# Nanobody changes against a bacterial SAM-dependent methyltransferase

The nanobody covers a surface of this bacterial SAM-dependent methyltransferase built mostly from helices and loops, where charged side chains lie beside nonpolar patches. The structures here, and the binding outcomes judged from them, are computed rather than measured.

Target sequence: MTQTRPSPWDPAAAPAEADRRLHAPAVARNRDAIRDTLRPLLPDSGLVLEIASGSGEHIVHFAQALPALTFRPSDPAREALASIAAWTAQAGATNVLPPLRIDAADPVWPATLPPGETPAAILCINMIHIAPWAATQGLFRGAGALLPAGAQLILYGPFRRPGRPLEPGNAAFDESLRERDPAWGLRDLGEVKALAVAAGFGAPEVIEMPANNLTVVFGKQAGR

Starting nanobody: QVQLVESGGGLVQSGDSLRLSCTASGRLLSDFLLGWYRQAPGKRRELVADIRFFGKKNYADSVKGRFTISRDNTKDTVYLQMNSLKPEDTAVYYCNALDIETSEAYWGKGTQVTVSS

Computed backbone of the complex, before any changes:
Amino acid sequence: MTQTRPSPWDPAAAPAEADRRLHAPAVARNRDAIRDTLRPLLPDSGLVLEIASGSGEHIVHFAQALPALTFRPSDPAREALASIAAWTAQAGATNVLPPLRIDAADPVWPATLPPGETPAAILCINMIHIAPWAATQGLFRGAGALLPAGAQLILYGPFRRPGRPLEPGNAAFDESLRERDPAWGLRDLGEVKALAVAAGFGAPEVIEMPANNLTVVFGKQAGR
Amino acid sequence: QVQLVESGGGLVQSGDSLRLSCTASGRLLSDFLLGWYRQAPGKRRELVADIRFFGKKNYADSVKGRFTISRDNTKDTVYLQMNSLKPEDTAVYYCNALDIETSEAYWGKGTQVTVSS
């Protein structure tokens, strides 16, 4: 008669098999600010595709807060796909679909989506400065092909802005990124805007976030 | 708020092995892009090895096959196993952590590695 069960809200008590969940403590630092910013930006219902979901901690957090939306996570890394699935299962998040293996630098990545799956929005958090420029090019080209008019591509992370000096902390960080990989680095928002226009998006809305990050919102234009 | 402390350097002979350790205080290393750099006297600082997201590892051409980067998140420690050391590997070795969320770079004070003939 004395059965002790873990609390349903205590995820640390859950798994009986090898735990594949990856932990990114930075998610805890920014997930609420990003969620609150996304809520008025995202549609009331529909599918949200996330590019470069990483551990999956962001998308599960968003899915719990926005139960009327359906979320499709994705990442190029097999370890990330396993982590996303594990976090989804542990949270009991019925509005998170199985993750897709997507590399945004692959020019045909939109073909990875199931036939007929059309996102109402696309999210990309902290990818474009720690990936080759080809990933940013592919992100916009694929988002432009997938998103209907009025739908949004939403980016979050640090950027260079035209006519503004880069903050000293961001400058040191950018230097360290390029030392690790010459294809990496903070992206100039003017160059990103040029890709967006070429892919059928309008001028971005820029929302200031904590820690010198931006949420940058691109709306898909009618007619292409 | 994050301090990185390297250890394990020293004087060794050519062909020997050393293992460098870097420990963090203040925050967990799981959230950082972790790397090892080195700087020989009169030379520019150079990347030796890094761990990218989800354990993906990258190495400078000069150390591939000889050096291995790894980490143990339960101890907040990143390692550099250096095998088949050469006099050209003589340098101060630095631990580096990049905080993706705050866009900040953290550096240790360095540990000297000297490889004699």

Numbering runs sequentially along each chain, not by an antibody scheme. At the start, all three binding loops (CDR1, CDR2 and CDR3) meet target R180. CDR1 also touches target P25, CDR2 reaches target L22 and A77, and CDR3 spans target R29 and F173. Each candidate alters the working design, the best nanobody so far.

## L to Q at 98, E to V at 104

Changing L to Q at position 98 and E to V at position 104, both in CDR3, sharply reduces predicted binding. Binder L98 rests against target F173, S176 and R180, while binder E104 only grazes F173. The candidate cannot be placed reliably, so neither change can be singled out. The start remains the working design.

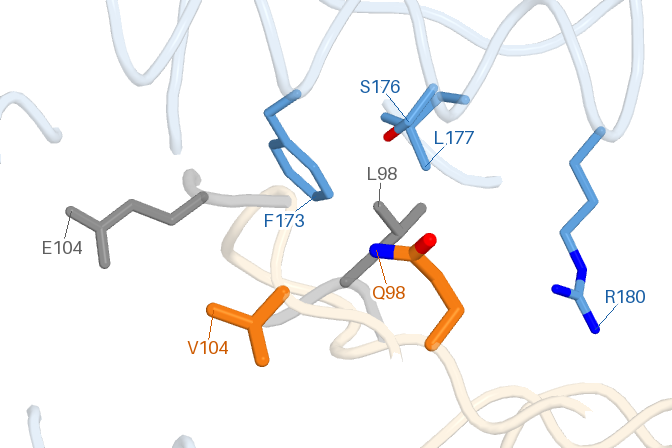
L to Q at position 98 and E to V at position 104, with old side chains gray, new ones orange, and target F173, S176, L177 and R180 blue. Only one of the repeated predictions is pictured each time, with dashes for its possible hydrogen bonds; only those that persist from model to model count as bonds in the text.

## F to V at 54, N to Q at 58, S to F at 103

With F to V at position 54, N to Q at position 58 and S to F at position 103, computed binding goes down. In CDR2, F54 covers target L22, G54, A77 and A80, whereas valine reaches only A77. That loss may outweigh binder Q58's new hydrogen bond to the target R180 backbone and binder F103's added packing against target P158 and G169. Nothing is kept.

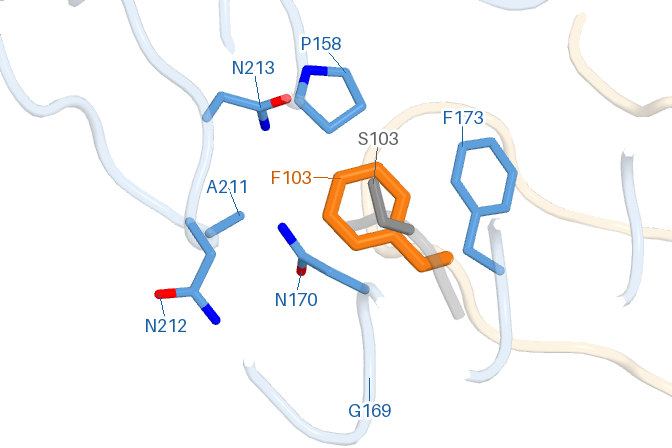
S to F at position 103, near target P158, G169, N170 and F173.

## L to W at 34

A single CDR1 change, L to W at position 34, improves predicted binding. Both residues hydrogen-bond to target R180 through their backbone, so the local contacts do not explain the gain. Elsewhere, framework R45 gains a salt bridge to target E175, which may contribute. W34 enters the working design.

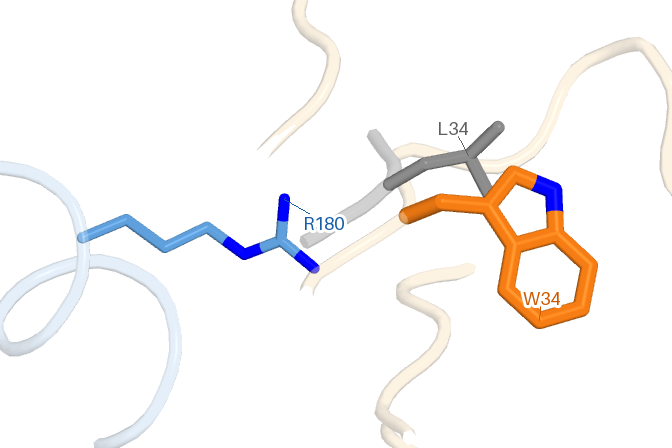
L to W at position 34, beside target R180.

## D to G at 31, L to K at 33, G to R at 35

Combining D to G at position 31, L to K at position 33 and G to R at position 35 is predicted to destabilize the complex greatly. In CDR1, D31 contacts target A24, P25 and A26, while L33 and G35 sit by target R180. No dependable pose emerges, possibly because the new positive charges repel that arginine. The changes are dropped.

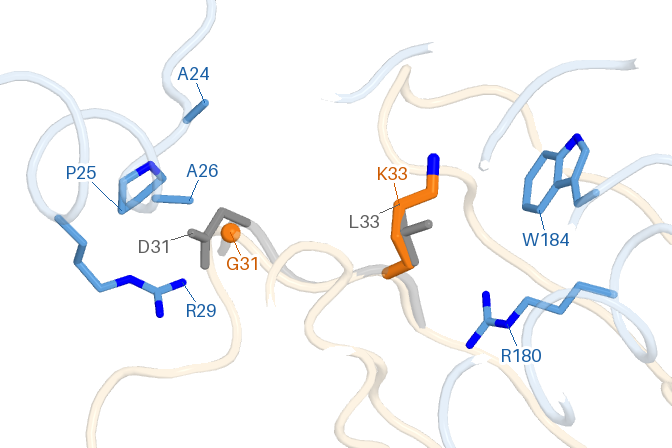
D to G at position 31 and L to K at position 33, overlaid on the earlier pose near target P25, A26 and R180.

## R to Y at 52, E to S at 101, S to L at 103

After R to Y at position 52, E to S at position 101 and S to L at position 103, computed binding goes far down. Binder R52 forms a salt bridge with target D181, and binder E101 hydrogen-bonds to target N30, Y156 and N213. Losing these polar links is a plausible cause, though the candidate's placement is uncertain. The working design stands.

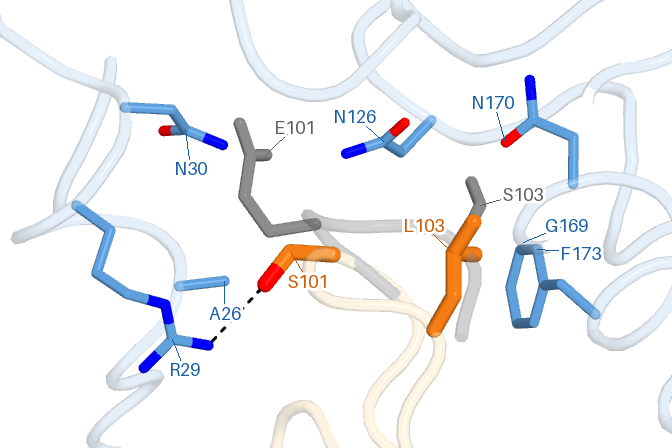
E to S at position 101 and S to L at position 103, near target R29, N30 and F173.

## F to Y at 54, L to D at 98

Pairing F to Y at position 54 with L to D at position 98 is predicted to stabilize the complex. Binder Y54 retains most of the ring's packing and adds a hydrogen bond to target D75. Binder D98 trades nonpolar contact for a hydrogen bond to target S176 and a salt bridge to target R180. Either change could supply the gain, which comes despite binder R45 losing target E175. Both carry forward.

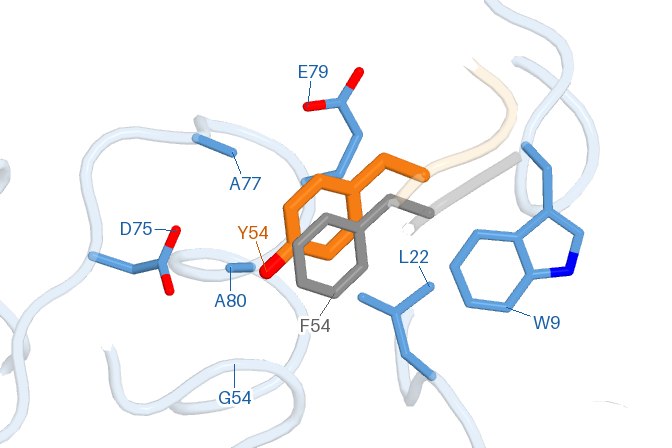
F to Y at position 54, among target L22, D75, A77, E79 and A80.

## D to I at 98, S to A at 103

With D to I at position 98 and S to A at position 103, predicted binding is greatly reduced. Both new side chains touch target F173, but the bonds from binder D98 to target S176 and R180 disappear, as does that from binder S103 to target N213. The nanobody shifts, suggesting that these bonds help seat CDR3. Neither change stays.

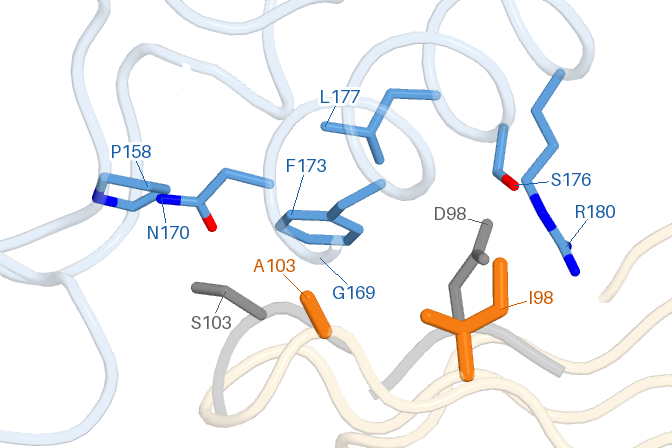
D to I at position 98 and S to A at position 103, near target F173, S176 and R180.

## W to Q at 34, G to I at 55

Changing W to Q at position 34 and G to I at position 55 sends computed binding steeply down. Binder Q34 lacks the backbone hydrogen bond to target R180. Binder I55 reaches target A77 and E79, where glycine has no lasting contact, but binder Y54 loses A77, perhaps through crowding. The candidate is set aside.

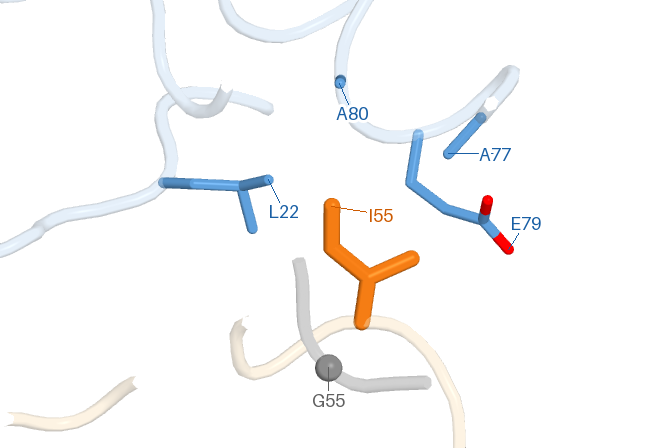
G to I at position 55 near target A77 and E79, with the old binder overlaid on the new pose.

## D to E at 31, L to I at 33, S to Y at 103

Together, D to E at position 31, L to I at position 33 and S to Y at position 103 are predicted to destabilize the complex severely. Binder D31 bonds to the target A26 backbone, binder L33 lies against target R180 and W184, and binder S103 bonds to target N213. These sites may be sensitive to shape, but there is no trustworthy pose to confirm it. None is retained.

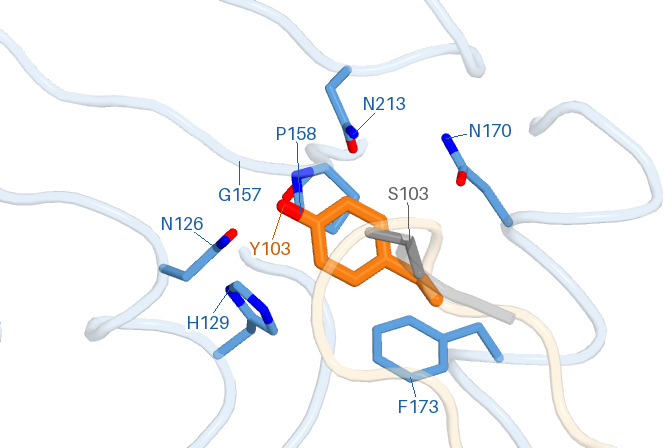
S to Y at position 103, overlaid on the earlier pose near target P158, F173 and N213.

## F to K at 53, E to M at 104

For F to K at position 53 and E to M at position 104, predicted binding is much reduced. Neither position makes firm contact before or after, so direct contacts explain little. The cost may be indirect, since binder L33 loses target W184 and binder Y54 loses target E79. The working design is unchanged.

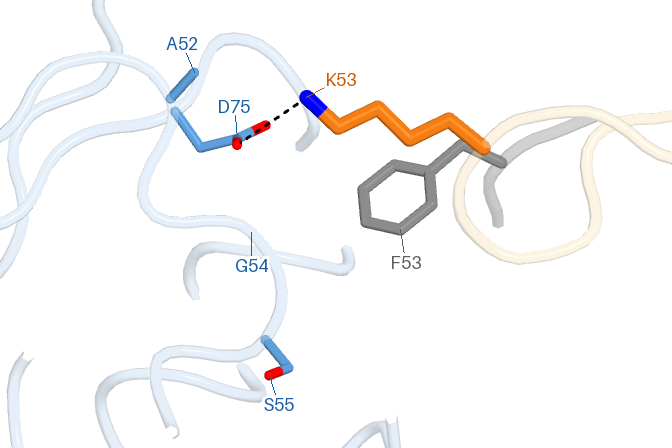
F to K at position 53, with target A52, G54, S55 and D75.

## R to G at 52, S to A at 103

With R to G at position 52 and S to A at position 103, computed binding goes down sharply. Glycine cannot reproduce binder R52's side-chain contacts with target R180, D181 and W184, and alanine lacks serine's hydroxyl near target N213. Either loss could matter, as the new complex is too uncertain to read. Both changes are discarded.

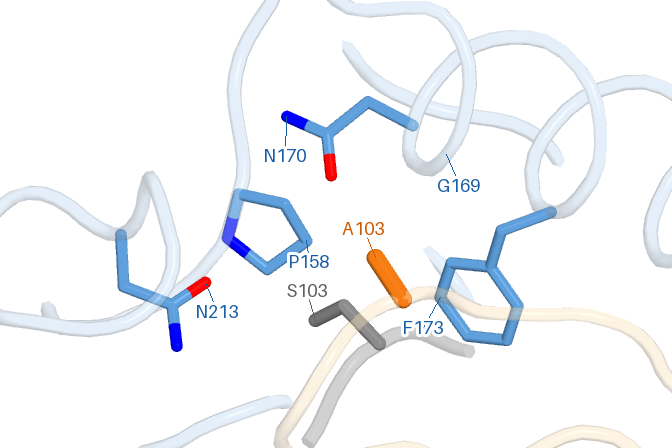
S to A at position 103, near target P158, F173 and N213.

## G to D at 55, T to D at 102

After G to D at position 55 and T to D at position 102, computed binding goes up. In CDR3, T102 only brushes target R29, whereas the negatively charged D102 forms a salt bridge with it. Binder position 55 has no consistent partner either way, making the bridge the likelier explanation, though it is not tested alone. Both join the working design.

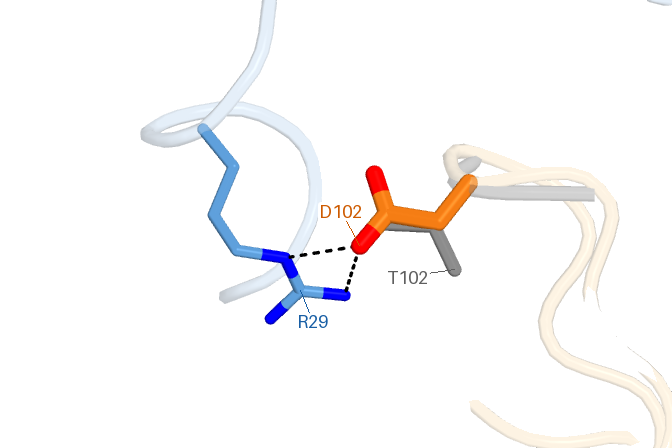
T to D at position 102, beside target R29.

## L to D at 33, D to Q at 98, A to F at 105

Changing L to D at position 33, D to Q at position 98 and A to F at position 105 greatly reduces predicted binding. The candidate gives up a nonpolar partner for target W184 and a countercharge for target R180, and adds bulk where binder A105 already meets target F173. Any of these could hurt, but no reliable pose separates them. Nothing carries forward.

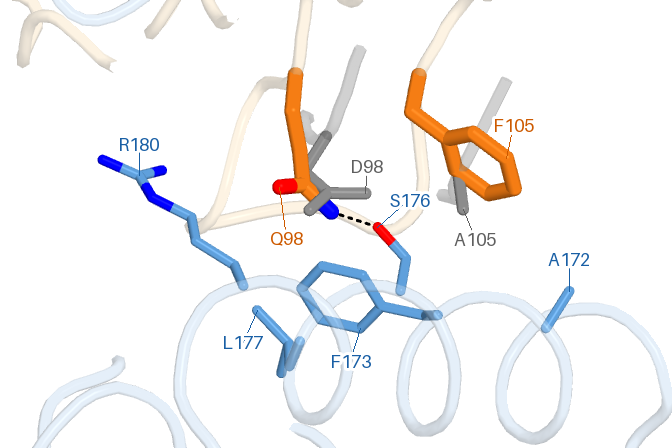
D to Q at position 98 and A to F at position 105, near target F173, S176 and R180.

## S to I at 30, W to L at 34, D to N at 99

The combination of S to I at position 30, W to L at position 34 and D to N at position 99 is predicted to stabilize the complex. Binder I30 settles against target P25, which serine only skims, and the restored L34 keeps the backbone bond to target R180. Binder N99 forfeits a salt bridge to target R29, perhaps tolerable because binder D102 supplies another. All three are kept, with individual effects unresolved.

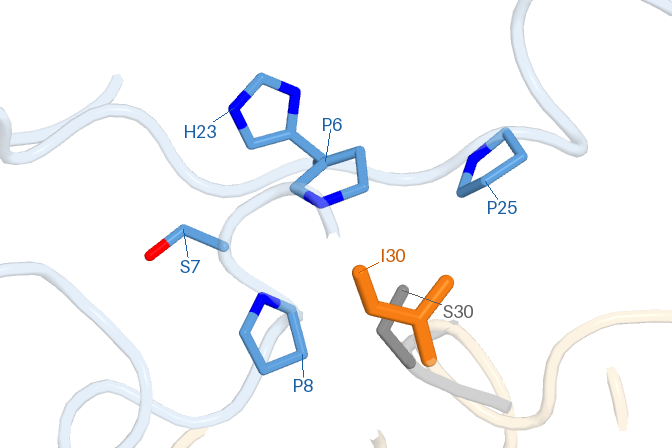
S to I at position 30, near target P8, H23 and P25.

## L to E at 28, D to F at 98

With L to E at position 28 and D to F at position 98, computed binding goes far down. Binder position 28 loses only a glancing contact with target R5. Binder F98 lies against target F173, L177 and R180 but lacks aspartate's polar bonds, and binder L33 loses its backbone bond to R180. The added packing apparently cannot compensate, and the working design stays.

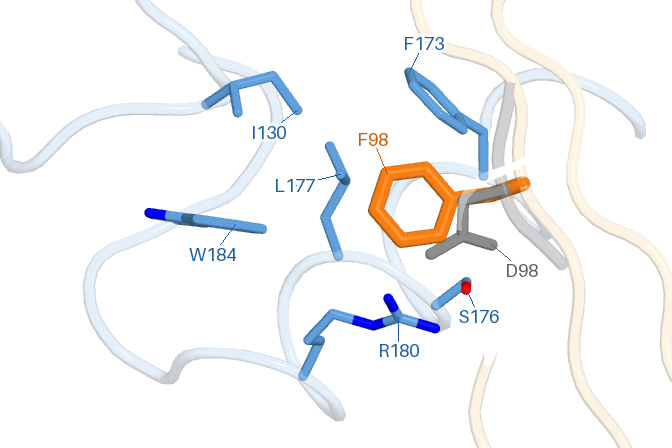
D to F at position 98, among target F173, S176, L177 and R180.

## The resulting design

The best design overall is the candidate that introduces I30 and N99. It also differs from the start at Y54, D55, D98 and D102, and its predicted binding is greatly improved, with a confidently modelled interface.

Final nanobody: QVQLVESGGGLVQSGDSLRLSCTASGRLLIDFLLGWYRQAPGKRRELVADIRFYDKKNYADSVKGRFTISRDNTKDTVYLQMNSLKPEDTAVYYCNADNIEDSEAYWGKGTQVTVSS

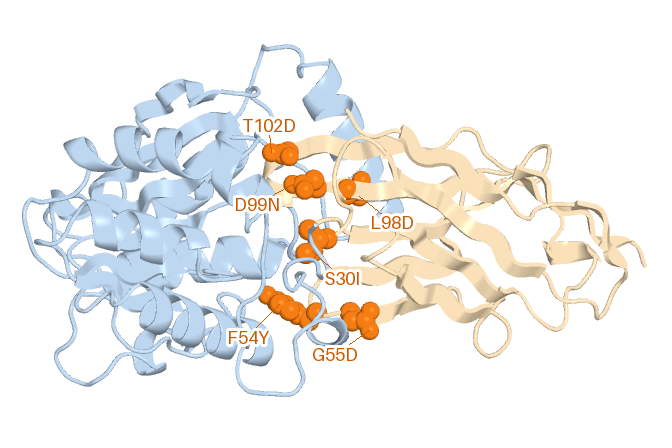
The final complex, with target pale blue, binder pale orange and side chains that differ from the start as orange spheres.

## What this target wants from a binder

The predictions favor surrounding target R180 with acidic binder D50 and D98 and backbone hydrogen bonds from binder positions 33 and 34, the latter accepting leucine or tryptophan. Nearby, they favor positive binder R45 and R52 opposite target E179 and D181, respectively.

Farther out, they favor an aromatic residue at binder position 54 against target L22 and A80, nonpolar binder I30 and I100 against target P25 and F173, and an acid such as binder D102 facing target R29. Binder E101 and the small, polar S103 supply hydrogen bonds to target N30 and N213.

They disfavor exchanging binder D98 for a neutral side chain, adding positive charge near target R180, and replacing binder D31, L33, R52 or S103. Each of these cautions rests on combined changes, so the cost of any single replacement remains an inference.